The target was the SCP-like protein of Teladorsagia circumcincta.

Target sequence: MTDEIRNRALEAHNYRRSRLANGFVKNKNKKNLPKASDMLGMIYSCEMENTAMASAKRCSIRQDPTLPPDVQENHYLVPKDSTSQTSEQALITAIKHWWSQIRETGGIGHGVTFTSYNLGKPIEWFTRMAWATTQYVGCAATPCGSNLWGVVCHYKPGGNILGEHLYKKGDPCTACPPSYQCTERKLCSPA

Starting antibody Fv, with heavy chain (HC) and light chain (LC) each numbered sequentially: VH: QVQLLESGGKLVKPGGSLRLSCAASGFTFSTYYMIWIRQAPGKGLEWISYIWSDENFPIYADSLMGRFTISRDNAKNSLYLQMNSLRTEDTAVYYCARRVYRFDLDGSISRVIDHWGQGTLVTVSS VL: DIVMTQSPLSLPVTPGEPASISCRSSQSLVDDDGDTLLEWYLQKPGQSPQLLIYLASKRASGVPDRFSGSGSGTDFTLKISRVEAEDAGVYYCMQSFDGQKTFGGGTKVEIK

In silico complex, binder last:
């Protein structure tokens, strides 16, 4: 992982969170999800990157079972299609794959509530990325033999809390936490 | 060396059931989305369903009304399609296919169906 | 579901002449990254389909330069600059934008 790749991963998350907060993300039913009033801009975390790298090196199709309850993981084993694929490309592929579940598999509607219907389904990848109060992200992409990349992102504080909303509905930045300011992308960021 | 081989197609009466199989080789089966697509005689291609690894939720074409179930066994490198309450309009060649992300030098990423099996014919007739 | 409409349904072509196939989607196929999730497949007589074009305009490995794809949004075109006998078959467009994957109805290219 390089600072360039870290910045790419962070931007890929915050761009998508900004589009969601501004009401530009459609669900599987072709309906825009409501605007978010409290969407945090994520901050890149070297601590989360280190735990993500340890998980990525397992080269597993399964989530790391040893994570604390306040840390969430997205993972993907990305097949190499040619010898020209880079770790950066694998990381962006995984992020795109996880976010696309709002269109592909669905399960989140106008209520923006994480329910038991969502448990154990690919929509969990989207909801971890979209969780308004998750502030820290760190990612890793590592070779898994000659034909795969192991890609993992860790999120803290973790979302996907059963019965809770992904975010508060409302105009962007109107419910930012105390001492947070609204960015140009309409995300809540520490002052 | 990617190979996909469908089997199990045969003549079945309306209301019957049939299970199709697809044997995969030449790639790490467990990391790919697998797809069923069918083609009625003289007609176009119709997507049926796809499934990804043990943690995936299978997705079906809305038109199938819950009659079909896709499953996979990664230990046997096999994909399955269970078809119930068969109708004459289910008569088709059924293809097993593999979906892969394709990377381009400009950083673009797409999802493509890069390998198709040869198909297995299902005939539903009284 | 996203409706994919192809025209013409049948296209007889003299070898060496150009061919053009149209595909129209009922909504935009451009994703959040600006990628157009439209593919073209060819099914030659007696064969399974094969990938020709992805991302609306990019040729798959081994596809000759005479094939080109264009378009963005909802209107797409596949062109063959000089048709050869081996190009006969049915051409399908497909959208991969939505969870409900849909194909166009197909365009049968016949060599006169």
């Amino acid at each position: 992982m390089t600072d360039e790749i870290r910045n790419r991963a962070l931007e890929a998350h915050n761009y998508r969170r900004s589009r969601l907060a501004n009401g530009f993300v459609k669900n599987k039913n072709k309906k825009n999800l409501p605007k978010a009033s409290d969407m945090l801009g994520m901050i890149y975390s070297c601590e989360m990157e280190n735990t993500a790298m340890a998980s990525a090196k397992r080269c597993s199709i399964r989530q790391d079972p040893t994570l604390p309850p306040d840390v969430q993981e997205n993972h993907y084993l990305v097949p190499k299609d040619s010898t020209s694929q880079t770790s950066e490309q694998a990381l962006i592929t995984a992020i795109k794959h996880w976010w696309s579940q709002i269109r592909e598999t669905g399960g989140i509607g106008h209520g923006v509530t994480f329910t038991s219907y969502n448990l154990g389904k690919p929509i969990e990848w989207f909801t971890r990325m979209a969780w308004a109060t998750t502030q820290y992200v760190g990612c890793a992409a590592t070779p898994c033999g000659s034909n795969l990349w192991g890609v993992v992102c860790h999120y803290k504080p973790g979302g996907n809390i059963l019965g809770e909303h992904l975010y508060k509905k409302g105009d962007p930045c109107t419910a930012c936490p105390p001492s947070y300011q609204c960015t140009e992308r309409k995300l809540c960021s520490p002052a | 060396q990617v190979q996909l081989l469908e089997s199990g197609g045969k003549l079945v009466k309306p209301g019957g059931s049939l299970r199709l199989s697809c044997a995969a080789s030449g790639f790490t089966f467990s990391t790919y989305y697998m797809i069923w697509i069918r083609q009625a005689p003289g007609k176009g291609l119709e997507w049926i369903s796809y499934i990804w690894s043990d943690e995936n939720f299978p997705i079906y074409a809305d038109s199938l009304m819950g009659r079909f179930t896709i499953s996979r066994d990664n230990a046997k490198n096999s994909l399955y399609l269970q078809m119930n309450s068969l109708r004459t309009e289910d008569t088709a060649v059924y293809y097993c296919a593999r979906r892969v992300y394709r990377f381009d030098l400009d950083g673009s990423i797409s999802r493509v169906i890069d390998h198709w099996g040869q198909g297995t014919l299902v005939t539903v007739s009284s | 579901d996203i409706v994919m409409t192809q025209s013409p349904l049948s296209l007889p072509v003299t070898p060496g002449e150009p061919a053009s196939i149209s595909c129209r989607s009922s909504q935009s196929l451009v994703d959040d990254d600006g990628d157009t999730l439209l593919e073209w497949y060819l099914q030659k007589p007696g064969q399974s389909p094969q990938l020709l074009i992805y991302l609306a305009s990019k040729r798959a490995s081994g596809v000759p330069d005479r094939f080109s794809g264009s378009g963005s949004g909802t209107d797409f075109t596949l062109k063959i600059s000089r048709v050869e006998a081996e190009d006969a078959g049915v051409y399908y467009c497909m959208q991969s934008f939505d969870g409900q994957k849909t194909f166009g109805g197909g365009t049968k290219v016949e060599i006169k």

All structures and effects on binding were computed, and none was tested by experiment.

## Round 1

The HC Y33H + LC G99S variant was predicted to bind worse than the parent sequence, the best design so far, and was dropped. HC Tyr33 had packed against target His97, whereas histidine hydrogen-bonded to target Tyr76. LC Ser99 touched target Glu104 more fully than glycine had. The new contacts may not have repaid the lost ring packing.

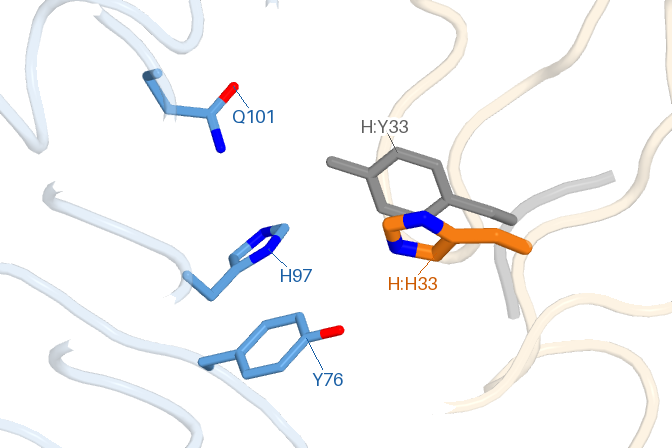
HC Y33H near target Tyr76 and His97, with the old side chain gray, the new one orange and target residues blue. In every panel, a dashed line is a polar contact in that particular model; the discussion ignores those that don't recur across predictions.

## Round 2

HC Y32W + HC Y50N was a probable impairment. HC Trp32 lay against target Pro79, as tyrosine had. The shorter HC Asn50 lost the hydrogen bond to target Glu104, and the salt bridge from LC Lys101 to that glutamate also disappeared. Either these losses or the bulkier ring could have been responsible.

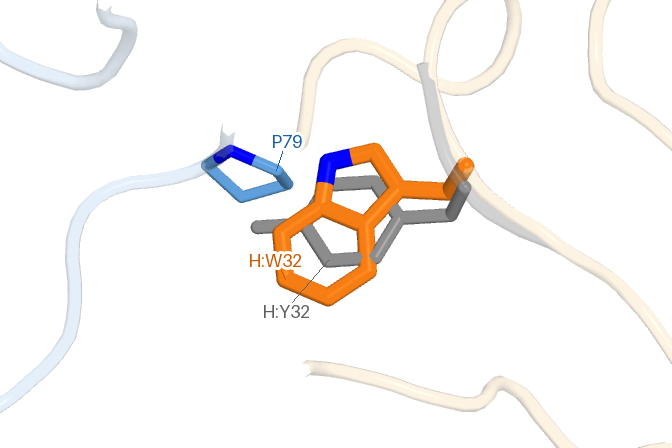
HC Y32W beside target Pro79.

## Round 3

For HC Y101F + HC R102M + LC K101R, the predicted affinity declined. HC Phe101 still packed against target Tyr76, Thr93 and His97, but had no hydroxyl to bond with His97. Neutral HC Met102 gave up the salt bridge to target Asp81. LC Arg101 kept the pairing with target Glu104, and HC Arg111 gained a hydrogen bond to target His97. No single edit could be blamed.

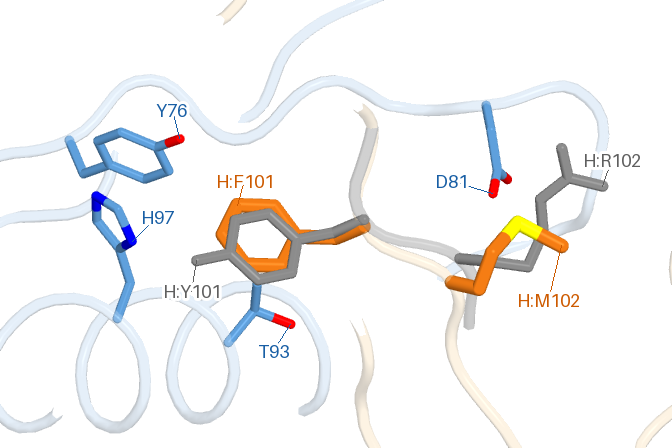
HC Y101F + HC R102M with target Tyr76, Asp81, Thr93 and His97.

## Round 4

With HC Y50F + LC G99N, the expected affinity fell far below that of the parent sequence. The first edit removed the hydroxyl that had bonded to target Glu104. The second added a side chain where glycine had grazed target Arg103 and Glu104. Crowding was possible, but the complex was modeled too uncertainly to tell.

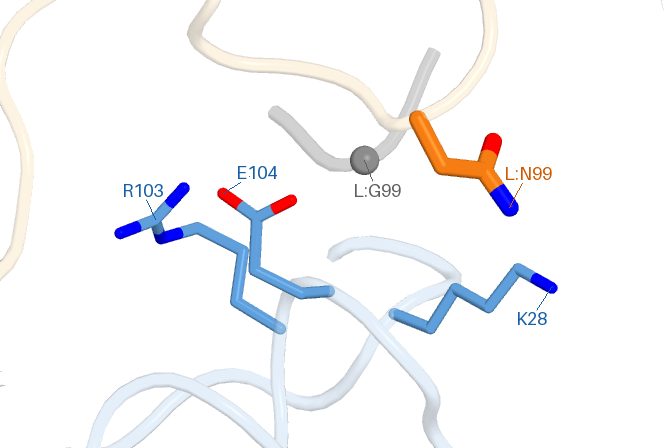
LC G99N near target Lys28, Arg103 and Glu104.

## Round 5

Under HC T31R + HC Y101H + HC R102L, binding dropped sharply in the model. No reliable binding arrangement emerged, so only the old contacts offered clues. Arginine put a charge where HC Thr31 had met the hydrophobic target Leu77 and Leu148. Histidine shrank the ring lying on target Tyr76, Thr93 and His97, and leucine could not pair with target Asp81.

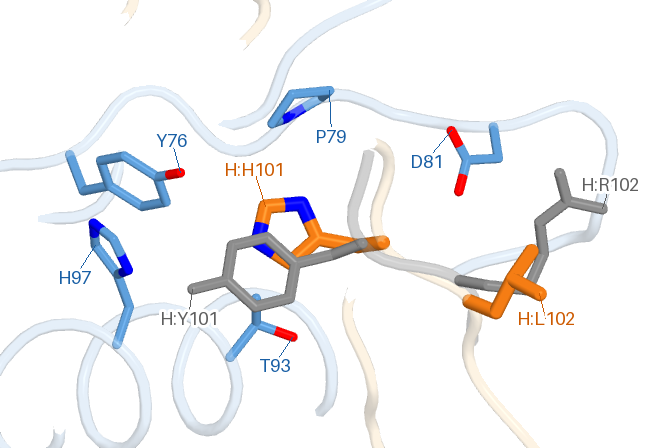
HC Y101H + HC R102L with target Tyr76, Asp81, Thr93 and His97.

## Round 6

When it came to HC T31K + LC D31E + LC F97Y, predicted binding got worse. HC Lys31 still touched target Leu77 and Leu148. LC Glu31 kept the salt bridge to target Lys96 and added one to target Arg103, while LC Tyr97 retained the packing and backbone hydrogen bond with Arg103. These contacts did not explain the decline, though a charge beside leucines may have been costly.

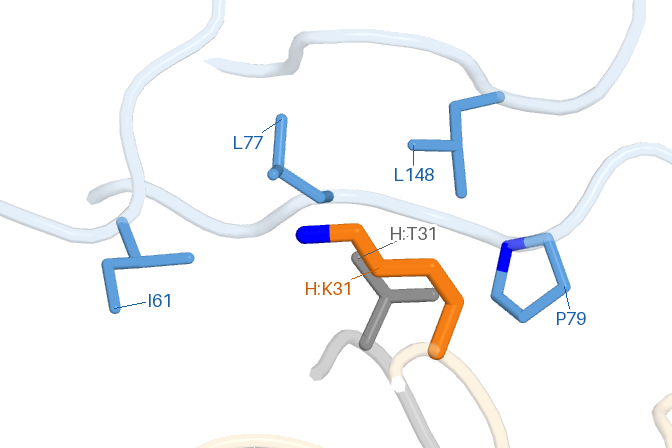
HC T31K near target Leu77 and Leu148.

## Round 7

The HC Y50E + HC Y101F variant was expected to bind about as well as the parent sequence, which was retained. Both HC Glu50 and LC Lys101 lacked the earlier bonds to target Glu104. HC Phe101 kept its packing without the hydrogen bond to target His97, and HC Tyr33 gained a bond to target Tyr76. Neither lost hydroxyl therefore seemed indispensable, which weakened lost hydrogen bonds as an explanation for rounds 2 to 4.

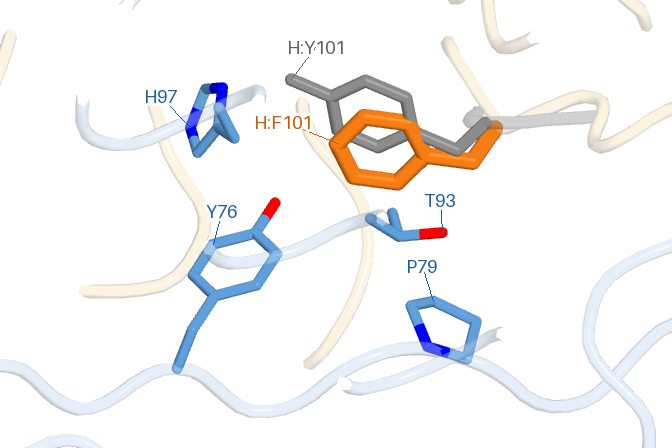
HC Y101F with target Tyr76, Thr93 and His97.

## Round 8

HC T31V + HC W52E + HC D54E was a probable improvement and became the parent sequence. HC Val31 kept the packing on target Leu77 and Leu148, with a methyl group, suited to those neighbors, replacing a hydroxyl. HC Trp52 had rested on target Trp125, whereas glutamate met target Pro122.

HC Asp54 had only skimmed target Ile61 and Arg62. The longer glutamate packed against Ile61 and hydrogen-bonded to target His75. HC Ile109 lost contact with target Thr93. Better reach and a more hydrophobic fit were plausible gains, but the edits shared the credit.

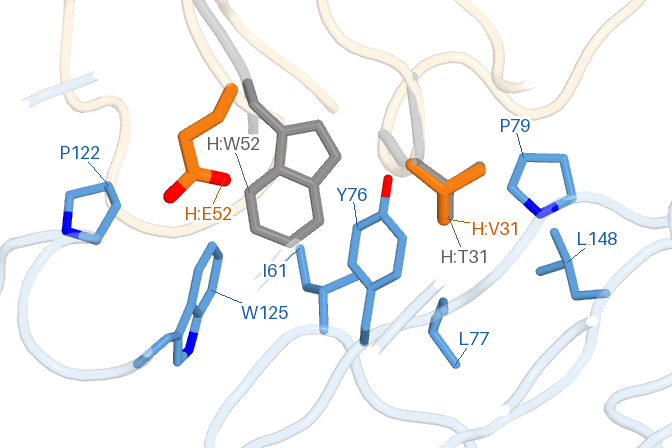
HC W52E + HC T31V with target Leu77, Pro122, Trp125 and Leu148.

## Round 9

For HC E54D + LC D31W + LC F97N, the computed affinity declined steeply. HC Asp54 traded the contacts with target Ile61 and His75 for a salt bridge to target Arg62. LC Trp31 packed against target Ser100 and Arg103 but could not pair with target Lys96, which also lost its backbone hydrogen bond with HC Ile109. LC Asn97 largely let go of target Arg103. Loosening the hold on these basic helix residues may have outweighed the new contacts.

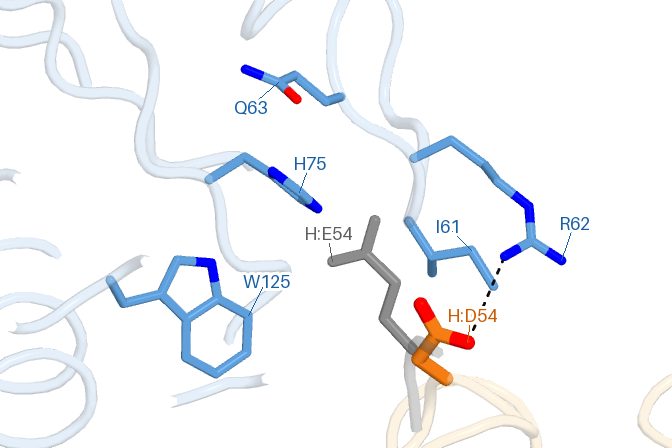
HC E54D near target Ile61, Arg62 and His75.

## Round 10

With LC D31A + LC D33S, the predicted affinity was greatly lowered, and the antibody could not be placed with confidence. Both aspartates, in the first LC binding loop, had formed salt bridges to target Lys96, and LC Asp33 had also engaged target Arg16. Small neutral side chains could not supply that attraction, suggesting that this positive patch needed acidic partners.

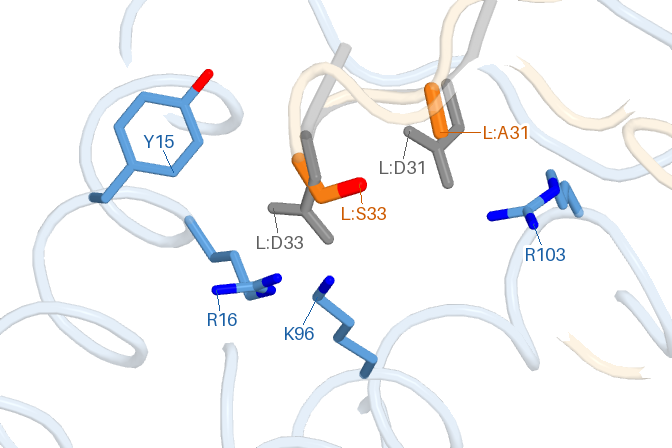
LC D31A + LC D33S near target Arg16 and Lys96.

## Round 11

Under HC Y50F + HC F103Y + LC D33E, modeled binding dropped a long way. HC Phe50 lost the hydrogen bond to target Glu104. HC Tyr103 kept its packing on target Thr83 and Gln89, adding contact with target Ile92 and a backbone hydrogen bond to Thr83. LC Glu33 held target Arg16 but lost Lys96, so length may have mattered as well as charge. HC Y50F had also appeared in round 4, however, and remained a suspect.

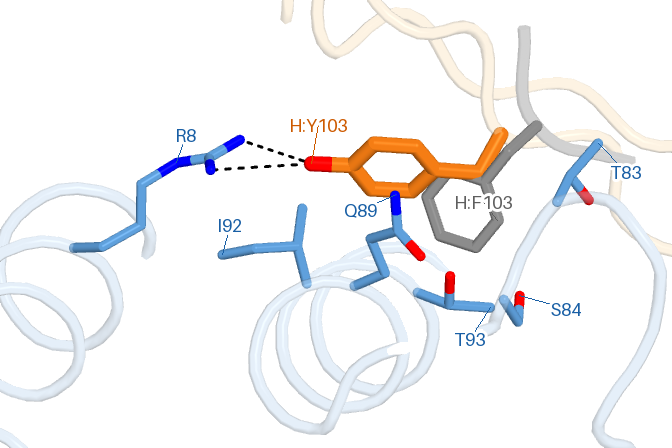
HC F103Y with target Thr83, Gln89 and Ile92.

## Round 12

As for HC Y32F + HC I109L, predicted binding stayed about where it was, and the parent sequence stood. HC Phe32 packed against target Pro79 without needing a hydroxyl. HC Leu109 shifted from target Ile92 to Thr93 while holding Lys96, and HC Phe103 picked up Ile92. HC Arg111 exchanged its salt bridge to target Glu104 for a hydrogen bond to target His97. These rearrangements appeared to balance out.

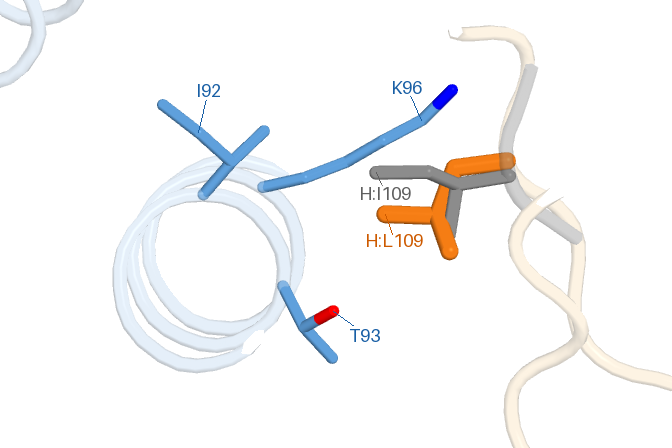
HC I109L with target Ile92, Thr93 and Lys96.

## Round 13

The HC E55L + HC R102K variant was predicted to bind better and became the parent sequence. HC Glu55 had scarcely reached target Gly120, whereas leucine packed against target Lys121 and Pro122. A proline ring and the hydrocarbon stem of a lysine are natural partners for a nonpolar side chain.

HC Lys102 kept its charge but lost the salt bridge to target Asp81, showing that this bridge was dispensable here. HC Ile109 regained target Thr93. The new leucine packing was the likelier source of the gain, although neither edit was tried alone.

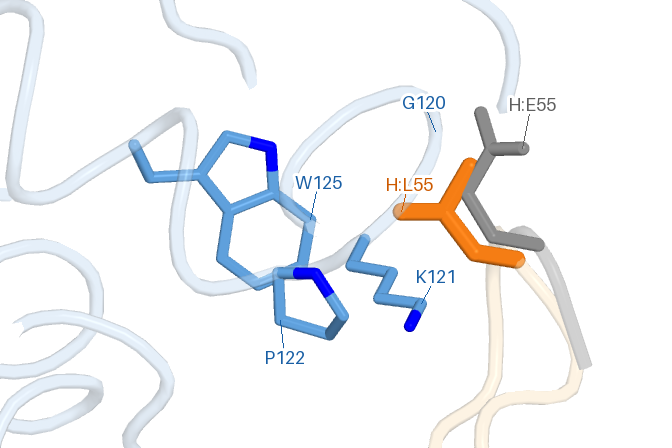
HC E55L beside target Gly120, Lys121 and Pro122.

## Round 14

HC F57Y + HC I109L + LC F97Y was a probable wash and was not kept. HC Tyr57 preserved the packing on target Thr105, Lys121 and Pro122, although HC Ile59 lost Thr105. HC Leu109 held target Thr93 and Lys96, leaving Ile92 to HC Phe103. LC Tyr97 engaged target Arg103 as phenylalanine had, suggesting that the other edits lay behind the decline in round 6.

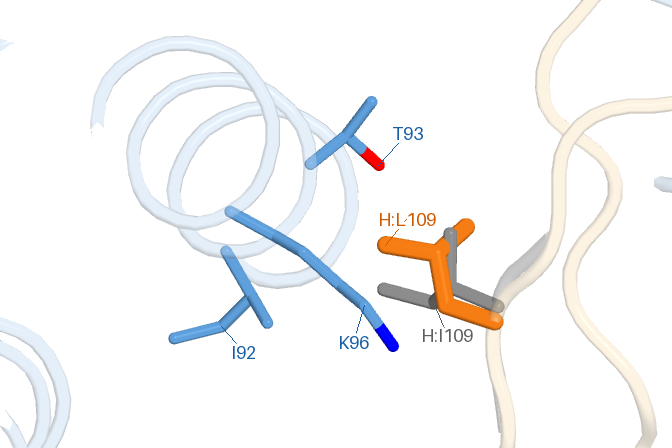
HC I109L alongside target Ile92, Thr93 and Lys96.

## Round 15

For HC Y32F + HC F57Y + HC I109L, the expected affinity held roughly steady, leaving the parent sequence in place. HC Phe32 still met target Pro79, and HC Tyr57 kept the old ring's contacts. HC Leu109 again released target Ile92, and HC Ile59 released target Thr105. Those peripheral contacts apparently mattered little.

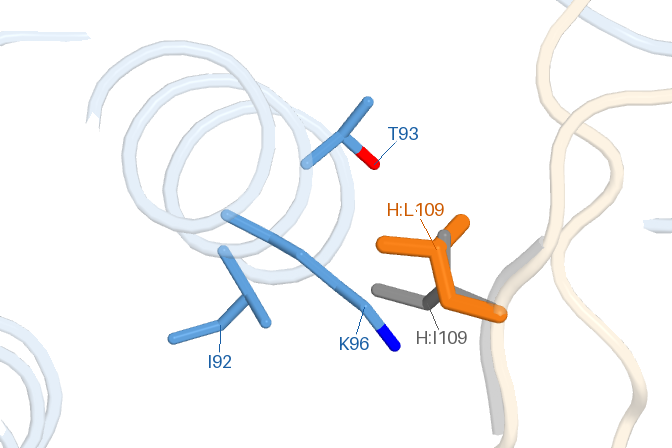
HC I109L near target Ile92, Thr93 and Lys96.

## Round 16

With HC F57Y + HC I109L, the predicted affinity was neither clearly raised nor lowered, and the edits were not adopted. Both residues made the same contacts as in rounds 14 and 15. Since those variants differed from this one only by LC F97Y or HC Y32F, each of those aromatic swaps appeared roughly neutral.

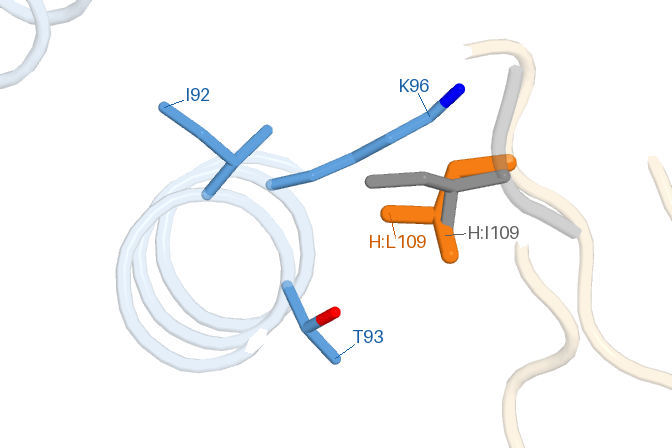
HC I109L next to target Ile92, Thr93 and Lys96.

## What the predictions favored

The best design came from round 13 and carried HC T31V + W52E + D54E + E55L + R102K. It had a confidently modeled interface and was predicted to bind far better than the start.

Final sequence: VH: QVQLLESGGKLVKPGGSLRLSCAASGFTFSVYYMIWIRQAPGKGLEWISYIESELNFPIYADSLMGRFTISRDNAKNSLYLQMNSLRTEDTAVYYCARRVYKFDLDGSISRVIDHWGQGTLVTVSS VL: DIVMTQSPLSLPVTPGEPASISCRSSQSLVDDDGDTLLEWYLQKPGQSPQLLIYLASKRASGVPDRFSGSGSGTDFTLKISRVEAEDAGVYYCMQSFDGQKTFGGGTKVEIK

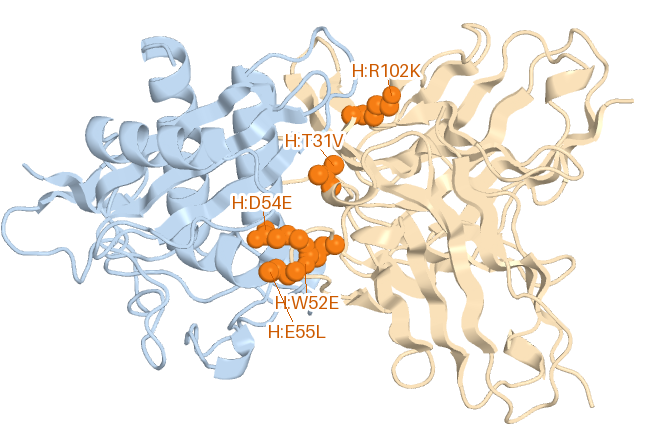
The final complex, with the target pale blue, the binder pale orange and side chains that differ from the start as orange spheres.

The predictions favored acidic partners for the target's basic helical face: LC Asp31, Asp33 and Asp35 around target Lys96, with LC Asp33 also reaching Arg16 and LC Asp32 pairing with Arg19. They also favored keeping aromatic rings at LC 97 against target Arg103, HC 101 against Tyr76, Thr93 and His97, HC 32 against Pro79, and HC 57 against Lys121 and Pro122. Swaps between phenylalanine and tyrosine were tolerated at these sites, as was leucine for HC Ile109.

The predicted gains came with nonpolar side chains at HC 31, facing target Leu77 and Leu148, and at HC 55, facing Lys121 and Pro122. Glutamates at HC 52 and HC 54, the latter reaching target Ile61 and His75, and lysine at HC 102 accompanied them.

The predictions argued most clearly against removing the acids at LC 31 and LC 33. Lengthening those acids, placing a positive charge at HC 31, putting phenylalanine at HC 50 and replacing LC Gly99 also appeared only in poorer variants, though always alongside other edits.